# Recognition of a YpoC-like domain by an antibody Fv

The target was a YpoC-like domain-containing protein from Paraliobacillus.

Target sequence: MQTDGKMLIEDWKKQSAIIAELFHQKAYQEARVPMEKYTKQFIHTLFILNKKEWLEGEDFLDNIQTFKYKPLNIKERIQYVIEYPHQYHCFIQLNELYKEVEKIYARAEILEKK

Starting Fv, heavy chain (HC) and light chain (LC): VH: QVQLVQSGAEVKKPGSSVKVSCKASGGIFSDLMISWVRQAPGQGLEWMGWILVRFSVTNYAQKFQGRVIITADESSNTAYMELNSLKSEDTAVYYCAKHLLLVDSEGRLLLLNVLDIWGQGTMVTVSS VL: DIVLTQTPLSLPVSLGDQASISCRSSQSLLDDNGDNRLHWYLQKPGQSPKLLIYKASNRASGVPDRFSGSGSGTDFTLKISRVEAEDLGVYFCSQSANGPPITFGAGTKLELK

Folding the sequences together gives this model.
């Protein structure tokens, strides 16, 4: 379960470079597809981290605000990324969210060991 | 060590369509970005579009927008280019080619839109 | 819409000659990283194009050092220091400065005589 979440984060790290280059080349509509994919994948990492299940398409915003392990201001930040996946500043935001959740994974792993 | 092998020559009538295949081997197909480029007899090179395989994201040259469809089938490691409403001026050799993906010293991916491995070409003849 | 103009369109040479091919762009090909998004291909008779030079001056794998690329911005040159028989064919420059629309020059035919 935690291993599945870490694998999703590693997949983002591998693929974020091509997404960054799509934005650099001003291929904004082309970037929308992978941005939407990795936004959903980020939400999965957050649910896995908190040992909860999420079915894609179900409302999640009220749930994630109550999570023990989460980035600051997660509701507003993820809503913005969902609405504007073709904008470069949303790519920057998604990348920051993945970096933050990676650090939270490491801290949660330590805190849950005695 | 990626190799691209294309389908055989085709003879088509005006108004019909052609679908050329491009089978990849020697790498991870999902990681590829593939362009289609054509060359009319005795003429230069004309870029038609590309596909980023992992995401099935395409970009088409304006000249071909609405007539070209580029797809990829990950189960067969094969990319396809379909050109519709053929005219005699579509007579050409059609190439698939993979993009060179470079990583700089800081680990950033550079997509130069440079074509380093080319298929052997597929002659498409459009005649009445 | 970036137009590439190659000169000459035909370049007759003797084996062992130095050859020089020009590619001029209607707009600067210098990107935000300081890289010139100008590339060179050779198409030998009856073959697919092959990459020679990328980013104006970088030789592709397996390309002999008798090939060199130079230039910046709008003016680019491919030089062959000593032409060999396997160098004969059509040379194309290509640009990718504005992203997805890849365009090619009309080609320069390197031929004997």
């Amino acid at each position: 379960m935690q291993t599945d979440g870490k694998m999703l984060i590693e997949d983002w790290k591998k693929q974020s470079a091509i997404i960054a280059e799509l934005f650099h080349q001003k291929a904004y509509q082309e970037a929308r597809v992978p941005m939407e994919k990795y936004t959903k994948q980020f939400i999965h990492t957050l649910f896995i981290l908190n040992k909860k299940e999420w079915l894609e398409g179900e409302d999640f915003l009220d749930n994630i605000q109550t999570f023990k392990y989460k980035p600051l201001n997660i509701k507003e930040r993820i809503q913005y990324v969902i609405e504007y996946p073709h904008q470069y500043h949303c790519f920057i935001q998604l990348n920051e969210l993945y970096k933050e959740v990676e650090k939270i994974y490491a801290r949660a792993e330590i805190l849950e060991k005695k | 060590q990626v190799q691209l092998v294309q389908s055989g020559a085709e003879v088509k009538k005006p108004g019909s369509s052609v679908k050329v295949s491009c089978k990849a081997s020697g790498g991870i197909f999902s990681d590829l970005m593939i362009s289609w480029v054509r060359q009319a007899p005795g003429q230069g090179l004309e870029w038609m579009g590309w596909i980023l395989v992992r995401f099935s994201v395409t970009n088409y040259a304006q000249k071909f927008q609405g007539r070209v469809i580029i797809t990829a089938d990950e189960s067969s490691n094969t990319a396809y280019m379909e050109l519709n409403s053929l005219k005699s001026e579509d007579t050409a050799v059609y190439y698939c080619a993979k993009h060179l993906l470079l990583v700089d010293s800081e680990g950033r991916l550079l997509l130069l839109n440079v074509l380093d491995i080319w298929g052997q070409g597929t002659m498409v003849t459009v005649s009445s | 819409d970036i137009v590439l103009t190659q000169t000459p369109l035909s370049l007759p040479v003797s084996l062992g000659d130095q050859a020089s091919i020009s590619c001029r762009s209607s707009q600067s090909l210098l990107d935000d990283n300081g890289d010139n998004r100008l590339h060179w291909y050779l198409q030998k008779p009856g073959q697919s194009p092959k990459l020679l030079i990328y980013k104006a001056s970088n030789r592709a794998s397996g390309v002999p050092d008798r090939f060199s690329g130079s230039g910046s911005g709008t003016d680019f040159t491919l030089k062959i220091s000593r032409v060999e028989a396997e160098d004969l064919g059509v040379y194309f420059c290509s640009q990718s400065a504005n992203g997805p629309p890849i365009t090619f020059g009309a080609g320069t035919k390197l031929e004997l005589k």

The site was a helical surface between Lys13 and Tyr38, mixing charged, polar and nonpolar side chains. Antibody residues are marked HC or LC, and unmarked residues belong to the target. Numbering is sequential along each chain.

All structures were computed, and every binding outcome is a prediction from a modeled interface, not a measurement. Each round altered the template, the best design up to that point. The first template had no reliably modeled binding mode.

## Round 1

HC L52M and R54H, both in CDR-H2, scored below the starting design. One change made a branched side chain more flexible, and the other replaced a long cation with a mostly neutral ring. Neither design docked convincingly, so contacts could not explain the difference.

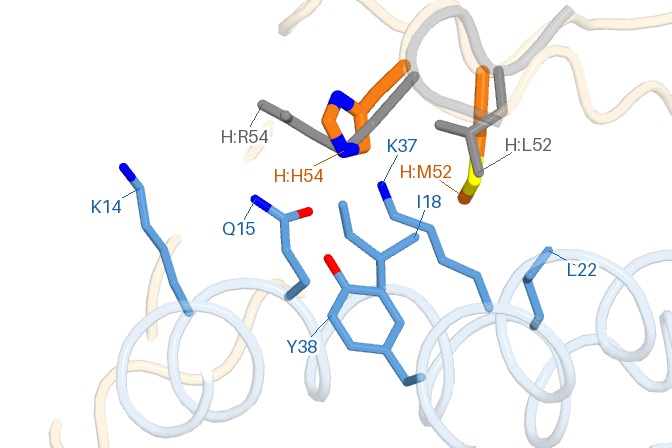
HC L52M and R54H near target Gln15, Ile18 and Leu22, with old side chains gray, new ones orange and target residues blue. Dashes in these pictures mark polar contacts in a single prediction; the text follows the consensus of the predictions, so the two can differ.

## Round 2

LC R37G, in CDR-L1, was predicted to boost binding greatly and became the template. A defined pose emerged, although LC Gly37 itself made no persistent contact with the target. The arginine's bulk or charge may have obstructed docking, or glycine may have let the loop settle differently.

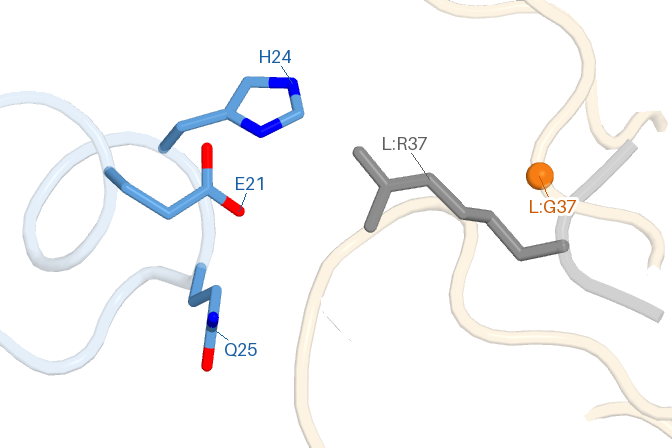
LC R37G with target Glu21, His24 and Gln25.

## Round 3

HC L52N with V57L was predicted to destabilize the complex severely, leaving no dependable pose. In the template, HC Leu52 lay against Ile18 and Leu22, and HC Val57 against Glu30 and Val33. A polar amide plausibly suited the first, nonpolar patch poorly, but either change could have contributed.

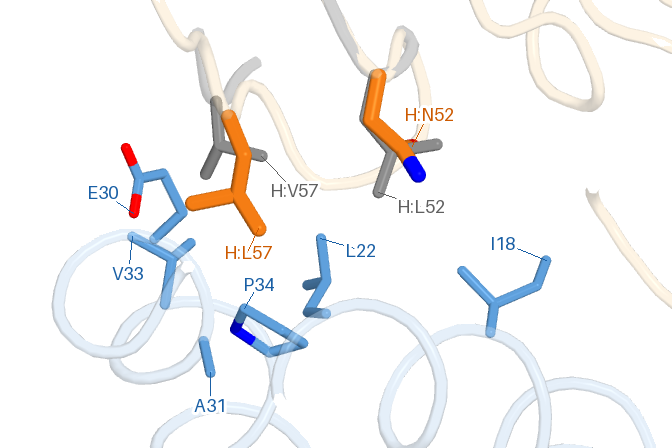
HC L52N and V57L overlaid on the template's pose, with target Ile18, Leu22, Glu30 and Val33.

## Round 4

With HC V57L alone, predicted binding was reduced. The leucine still met Glu30 and Val33, and HC Arg108 gained contact with Ala17. However, HC Leu52 lost Ile18 and Leu22, and HC Trp50 lost Leu22. The longer side chain may have nudged its CDR-H2 neighbors off the target.

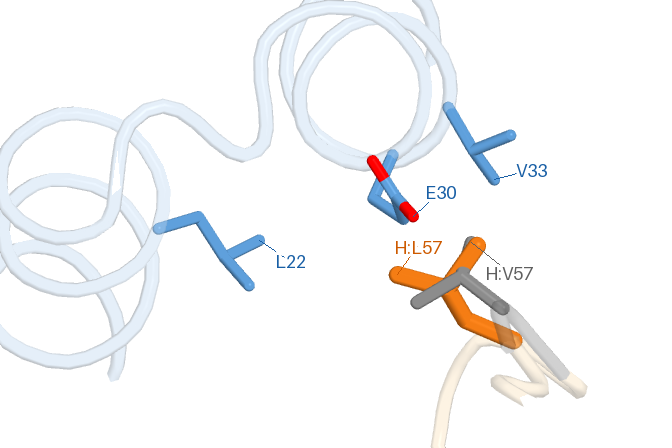
HC V57L with target Leu22, Glu30 and Val33.

## Round 5

HC L52N paired with LC N98D scored far below the template. The placement of the antibody became uncertain. LC Asn98, in CDR-L3, had only grazed Gln25 and Lys26, so the loss of nonpolar packing at HC position 52 seemed the likelier cause, though it was not isolated.

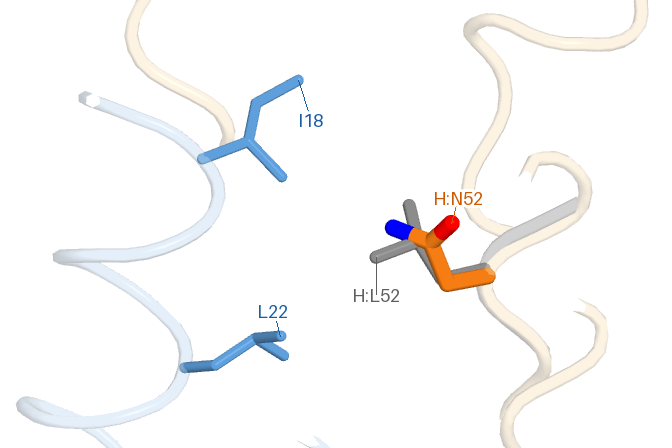
HC L52N overlaid on the template's pose, with target Ile18 and Leu22.

## Round 6

HC R54N and F55I were computed to be strongly unfavorable together, and no clear pose remained. HC Arg54 had rested on Gln15, while the HC Phe55 ring spanned Pro34, Lys37 and Tyr38. The smaller replacements probably could not cover the same surface.

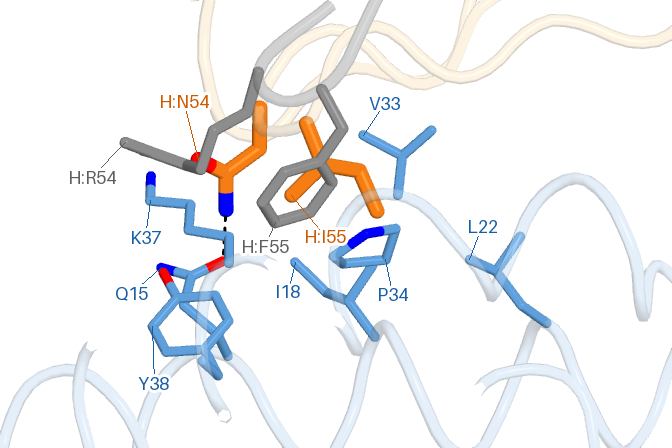
HC R54N and F55I with target Gln15, Pro34, Lys37 and Tyr38.

## Round 7

HC L52F was predicted to diminish binding sharply. This single change left the complex without a trustworthy arrangement. Phenylalanine is nonpolar like leucine, but larger and flatter, which suggested that the space beside Ile18 and Leu22 selected for shape as well as hydrophobicity.

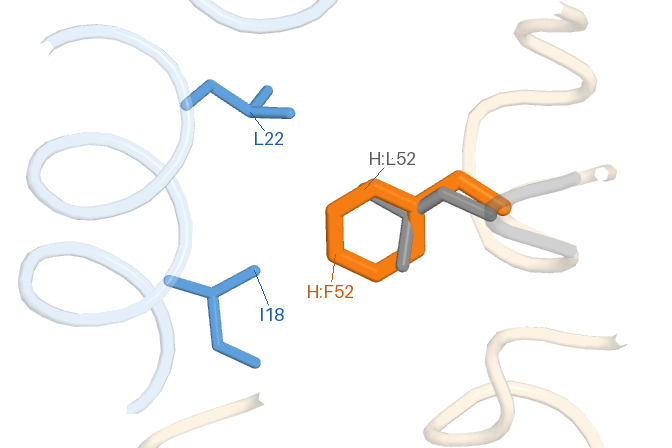
HC L52F with target Ile18 and Leu22.

## Round 8

For HC R54P with V57I, predicted binding was greatly reduced, and docking became ambiguous. Proline removed the long side chain that had reached Gln15 and may have strained CDR-H2. Isoleucine added bulk beside Glu30 and Val33. Their effects could not be separated.

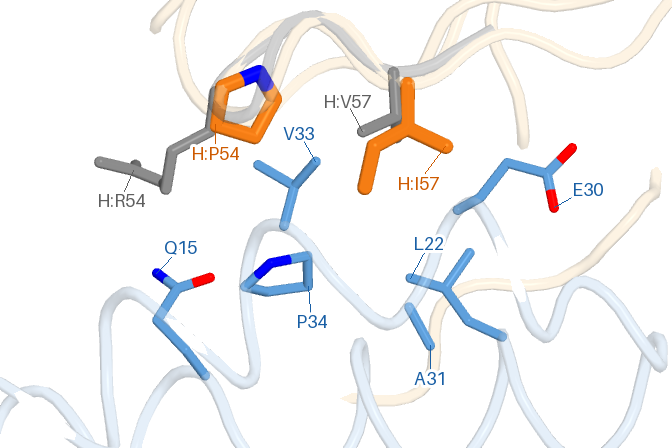
HC R54P and V57I overlaid on the template's pose, with target Gln15, Glu30 and Val33.

## Round 9

HC L111N, in CDR-H3, was predicted to destabilize the complex markedly. The leucine had packed against Ile18, whereas the variant had no well-defined pose. Asparagine is similar in size but needs hydrogen-bond partners, which an isoleucine side chain cannot supply, so polarity was the probable problem.

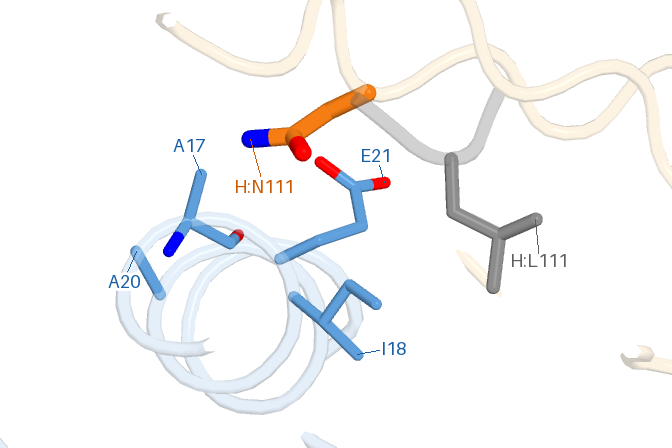
HC L111N overlaid on the template's pose, with target Ala17, Ile18 and Glu21.

## Round 10

HC R108L with LC G99V scored far below the template and could not be placed reliably. HC Arg108 had only skimmed Lys13, Lys14 and Ala17, and LC Gly99 had brushed Gln25. These light contacts did not explain so large an effect, although losing glycine might have distorted CDR-L3.

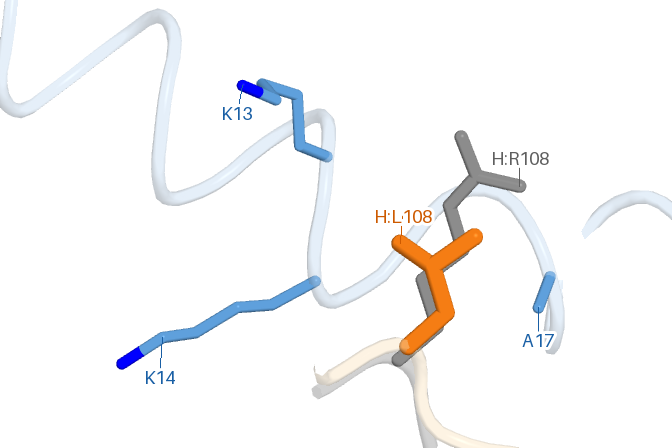
HC R108L with target Lys13, Lys14 and Ala17.

## Round 11

The combination of HC D31T and LC P100L was computed to be highly unfavorable. No convincing binding mode survived. HC Asp31, in CDR-H1, had been marginally in touch with Gln15, while LC Pro100 packed on Gln25. The proline may also have held CDR-L3 in shape, but it was not tested alone.

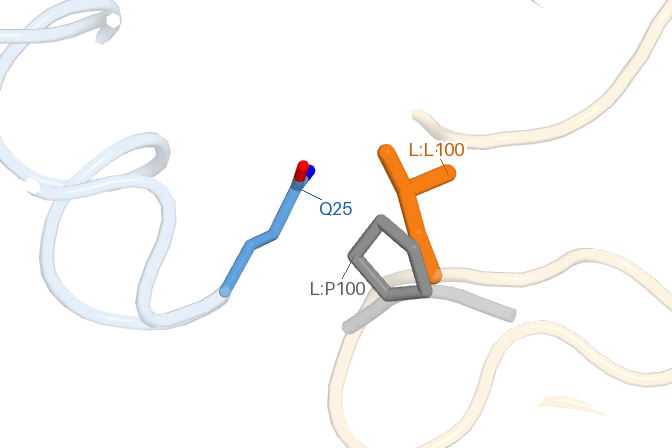
LC P100L with target Gln25.

## Round 12

HC F55Y and L109V together were predicted to diminish binding. The tyrosine kept the ring's packing on Pro34, Lys37 and Tyr38 and added hydrogen bonds to Gln15 and Tyr38. In CDR-H3, however, HC Leu109 had packed on Lys14 and Ile18 and formed a backbone-to-backbone hydrogen bond with Lys14. Valine lost that bond and only brushed Lys14, Ala17 and Ile18, a loss that may have outweighed any gain from tyrosine.

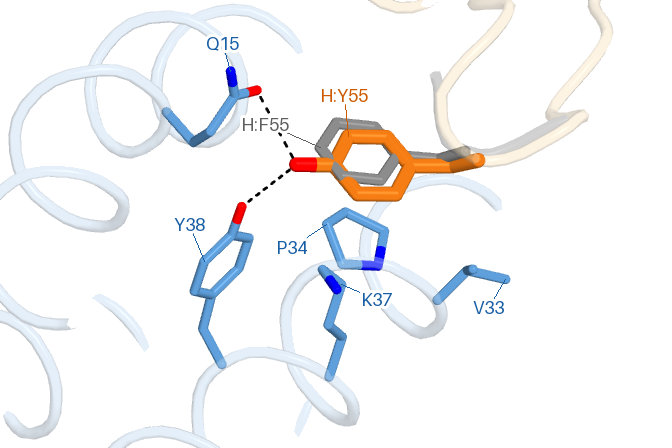
HC F55Y with target Gln15, Pro34, Lys37 and Tyr38.

## Round 13

With HC L52I and N113L, predicted binding was much reduced. HC Ile52 retained Leu22 but lost Ile18, while HC Leu113, in CDR-H3, packed on Gln25 as the asparagine had. New contacts did not compensate: HC Arg108 met Ala17, LC Asn33 hydrogen-bonded to His24, and the LC Gly99 backbone bonded to Gln25. Isoleucine's branching near the backbone may have fitted poorly, though the loss of the HC Asn113 amide could also have mattered.

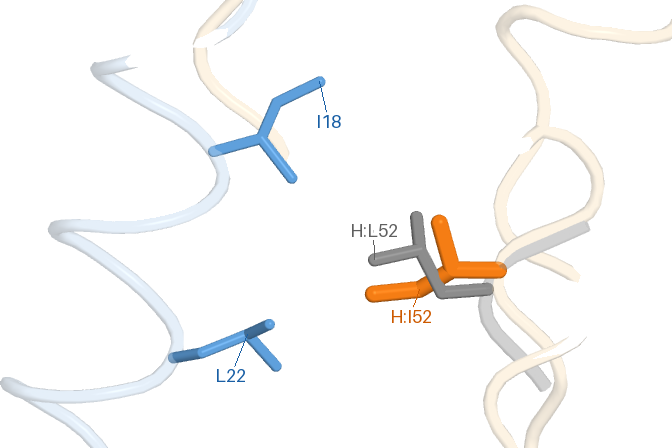
HC L52I with target Ile18 and Leu22.

## Round 14

HC L109N with LC N98R scored above the template, and both changes were carried forward. Unlike valine, HC Asn109 preserved the backbone bond to Lys14 and the packing on Lys14 and Ile18, perhaps because it branches at the same carbon as leucine. LC Arg98 gave up the faint contacts with Gln25 and Lys26 and formed no lasting ones. HC Arg108 gained Ala17, while HC Trp50 and HC Leu52 lost Leu22. These contacts did not clearly account for the gain.

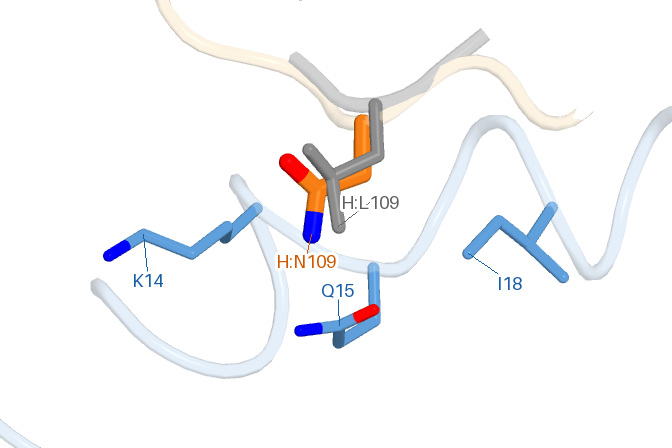
HC L109N with target Lys14, Gln15 and Ile18.

## Round 15

HC V57Y with LC D32Q was predicted to destabilize the complex substantially. The tyrosine kept Glu30 but exchanged Val33 for Leu22, and the pose shifted. HC Leu52 lost Ile18, and HC Phe55 lost Lys37. LC position 32, in CDR-L1, only grazed His24 before and after, so the bulky ring was the likelier source of the displacement.

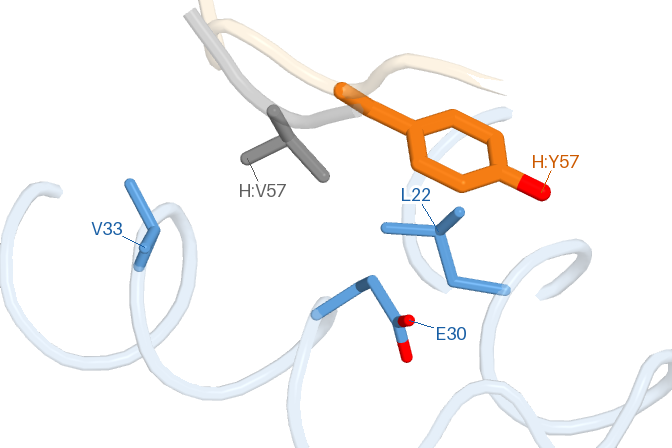
HC V57Y with target Leu22, Glu30 and Val33.

## Round 16

HC L110I and LC I102L were computed to be favorable, and the pair entered the template. HC position 110, in CDR-H3, brushed Ala17 with either side chain, and LC position 102, in CDR-L3, had no consistent target contact. The contacts offered no explanation, although swapping isomers may have adjusted loop packing.

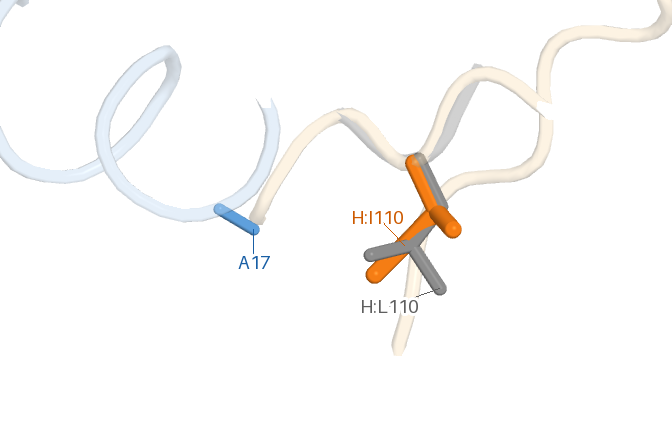
HC L110I with target Ala17.

## The resulting design

The best design came from round 16 and carried HC L109N and L110I with LC R37G, N98R and I102L. It scored far above the start, and its interface was modeled with confidence.

Final sequence: VH: QVQLVQSGAEVKKPGSSVKVSCKASGGIFSDLMISWVRQAPGQGLEWMGWILVRFSVTNYAQKFQGRVIITADESSNTAYMELNSLKSEDTAVYYCAKHLLLVDSEGRNILLNVLDIWGQGTMVTVSS VL: DIVLTQTPLSLPVSLGDQASISCRSSQSLLDDNGDNGLHWYLQKPGQSPKLLIYKASNRASGVPDRFSGSGSGTDFTLKISRVEAEDLGVYFCSQSARGPPLTFGAGTKLELK

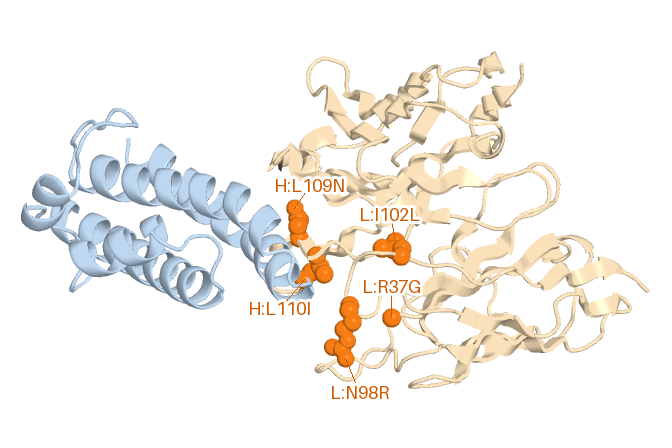
The final complex, with the target pale blue, the antibody pale orange and side chains that differ from the start as orange spheres.

## What the predictions favored at this site

CDR-H2 and CDR-H3 carried the modeled interface and converged on Ile18. The predictions favored leucine at HC positions 52 and 111, both against this residue. Contact between HC position 52 and Ile18 appeared more important than contact with Leu22, since an improved design gave up the latter. HC position 109 accepted leucine or asparagine, each preserving the backbone hydrogen bond to Lys14.

The favored designs also kept an aromatic ring at HC position 55 across Pro34, Lys37 and Tyr38, and a compact valine at HC position 57 beside Glu30 and Val33. HC Arg54 on Gln15 and HC Arg108 on Ala17 were retained, but were only ever changed in pairs. HC Asn59, hydrogen-bonded to Glu30, went untested. On the light chain, glycine in place of arginine at position 37 gave the largest predicted gain without a steady contact of its own.

The predictions argued against reshaping HC Leu52, making HC position 111 polar or enlarging HC Val57. They also cautioned against trading established packing for extra hydrogen bonds, since both variants that did so scored below their template.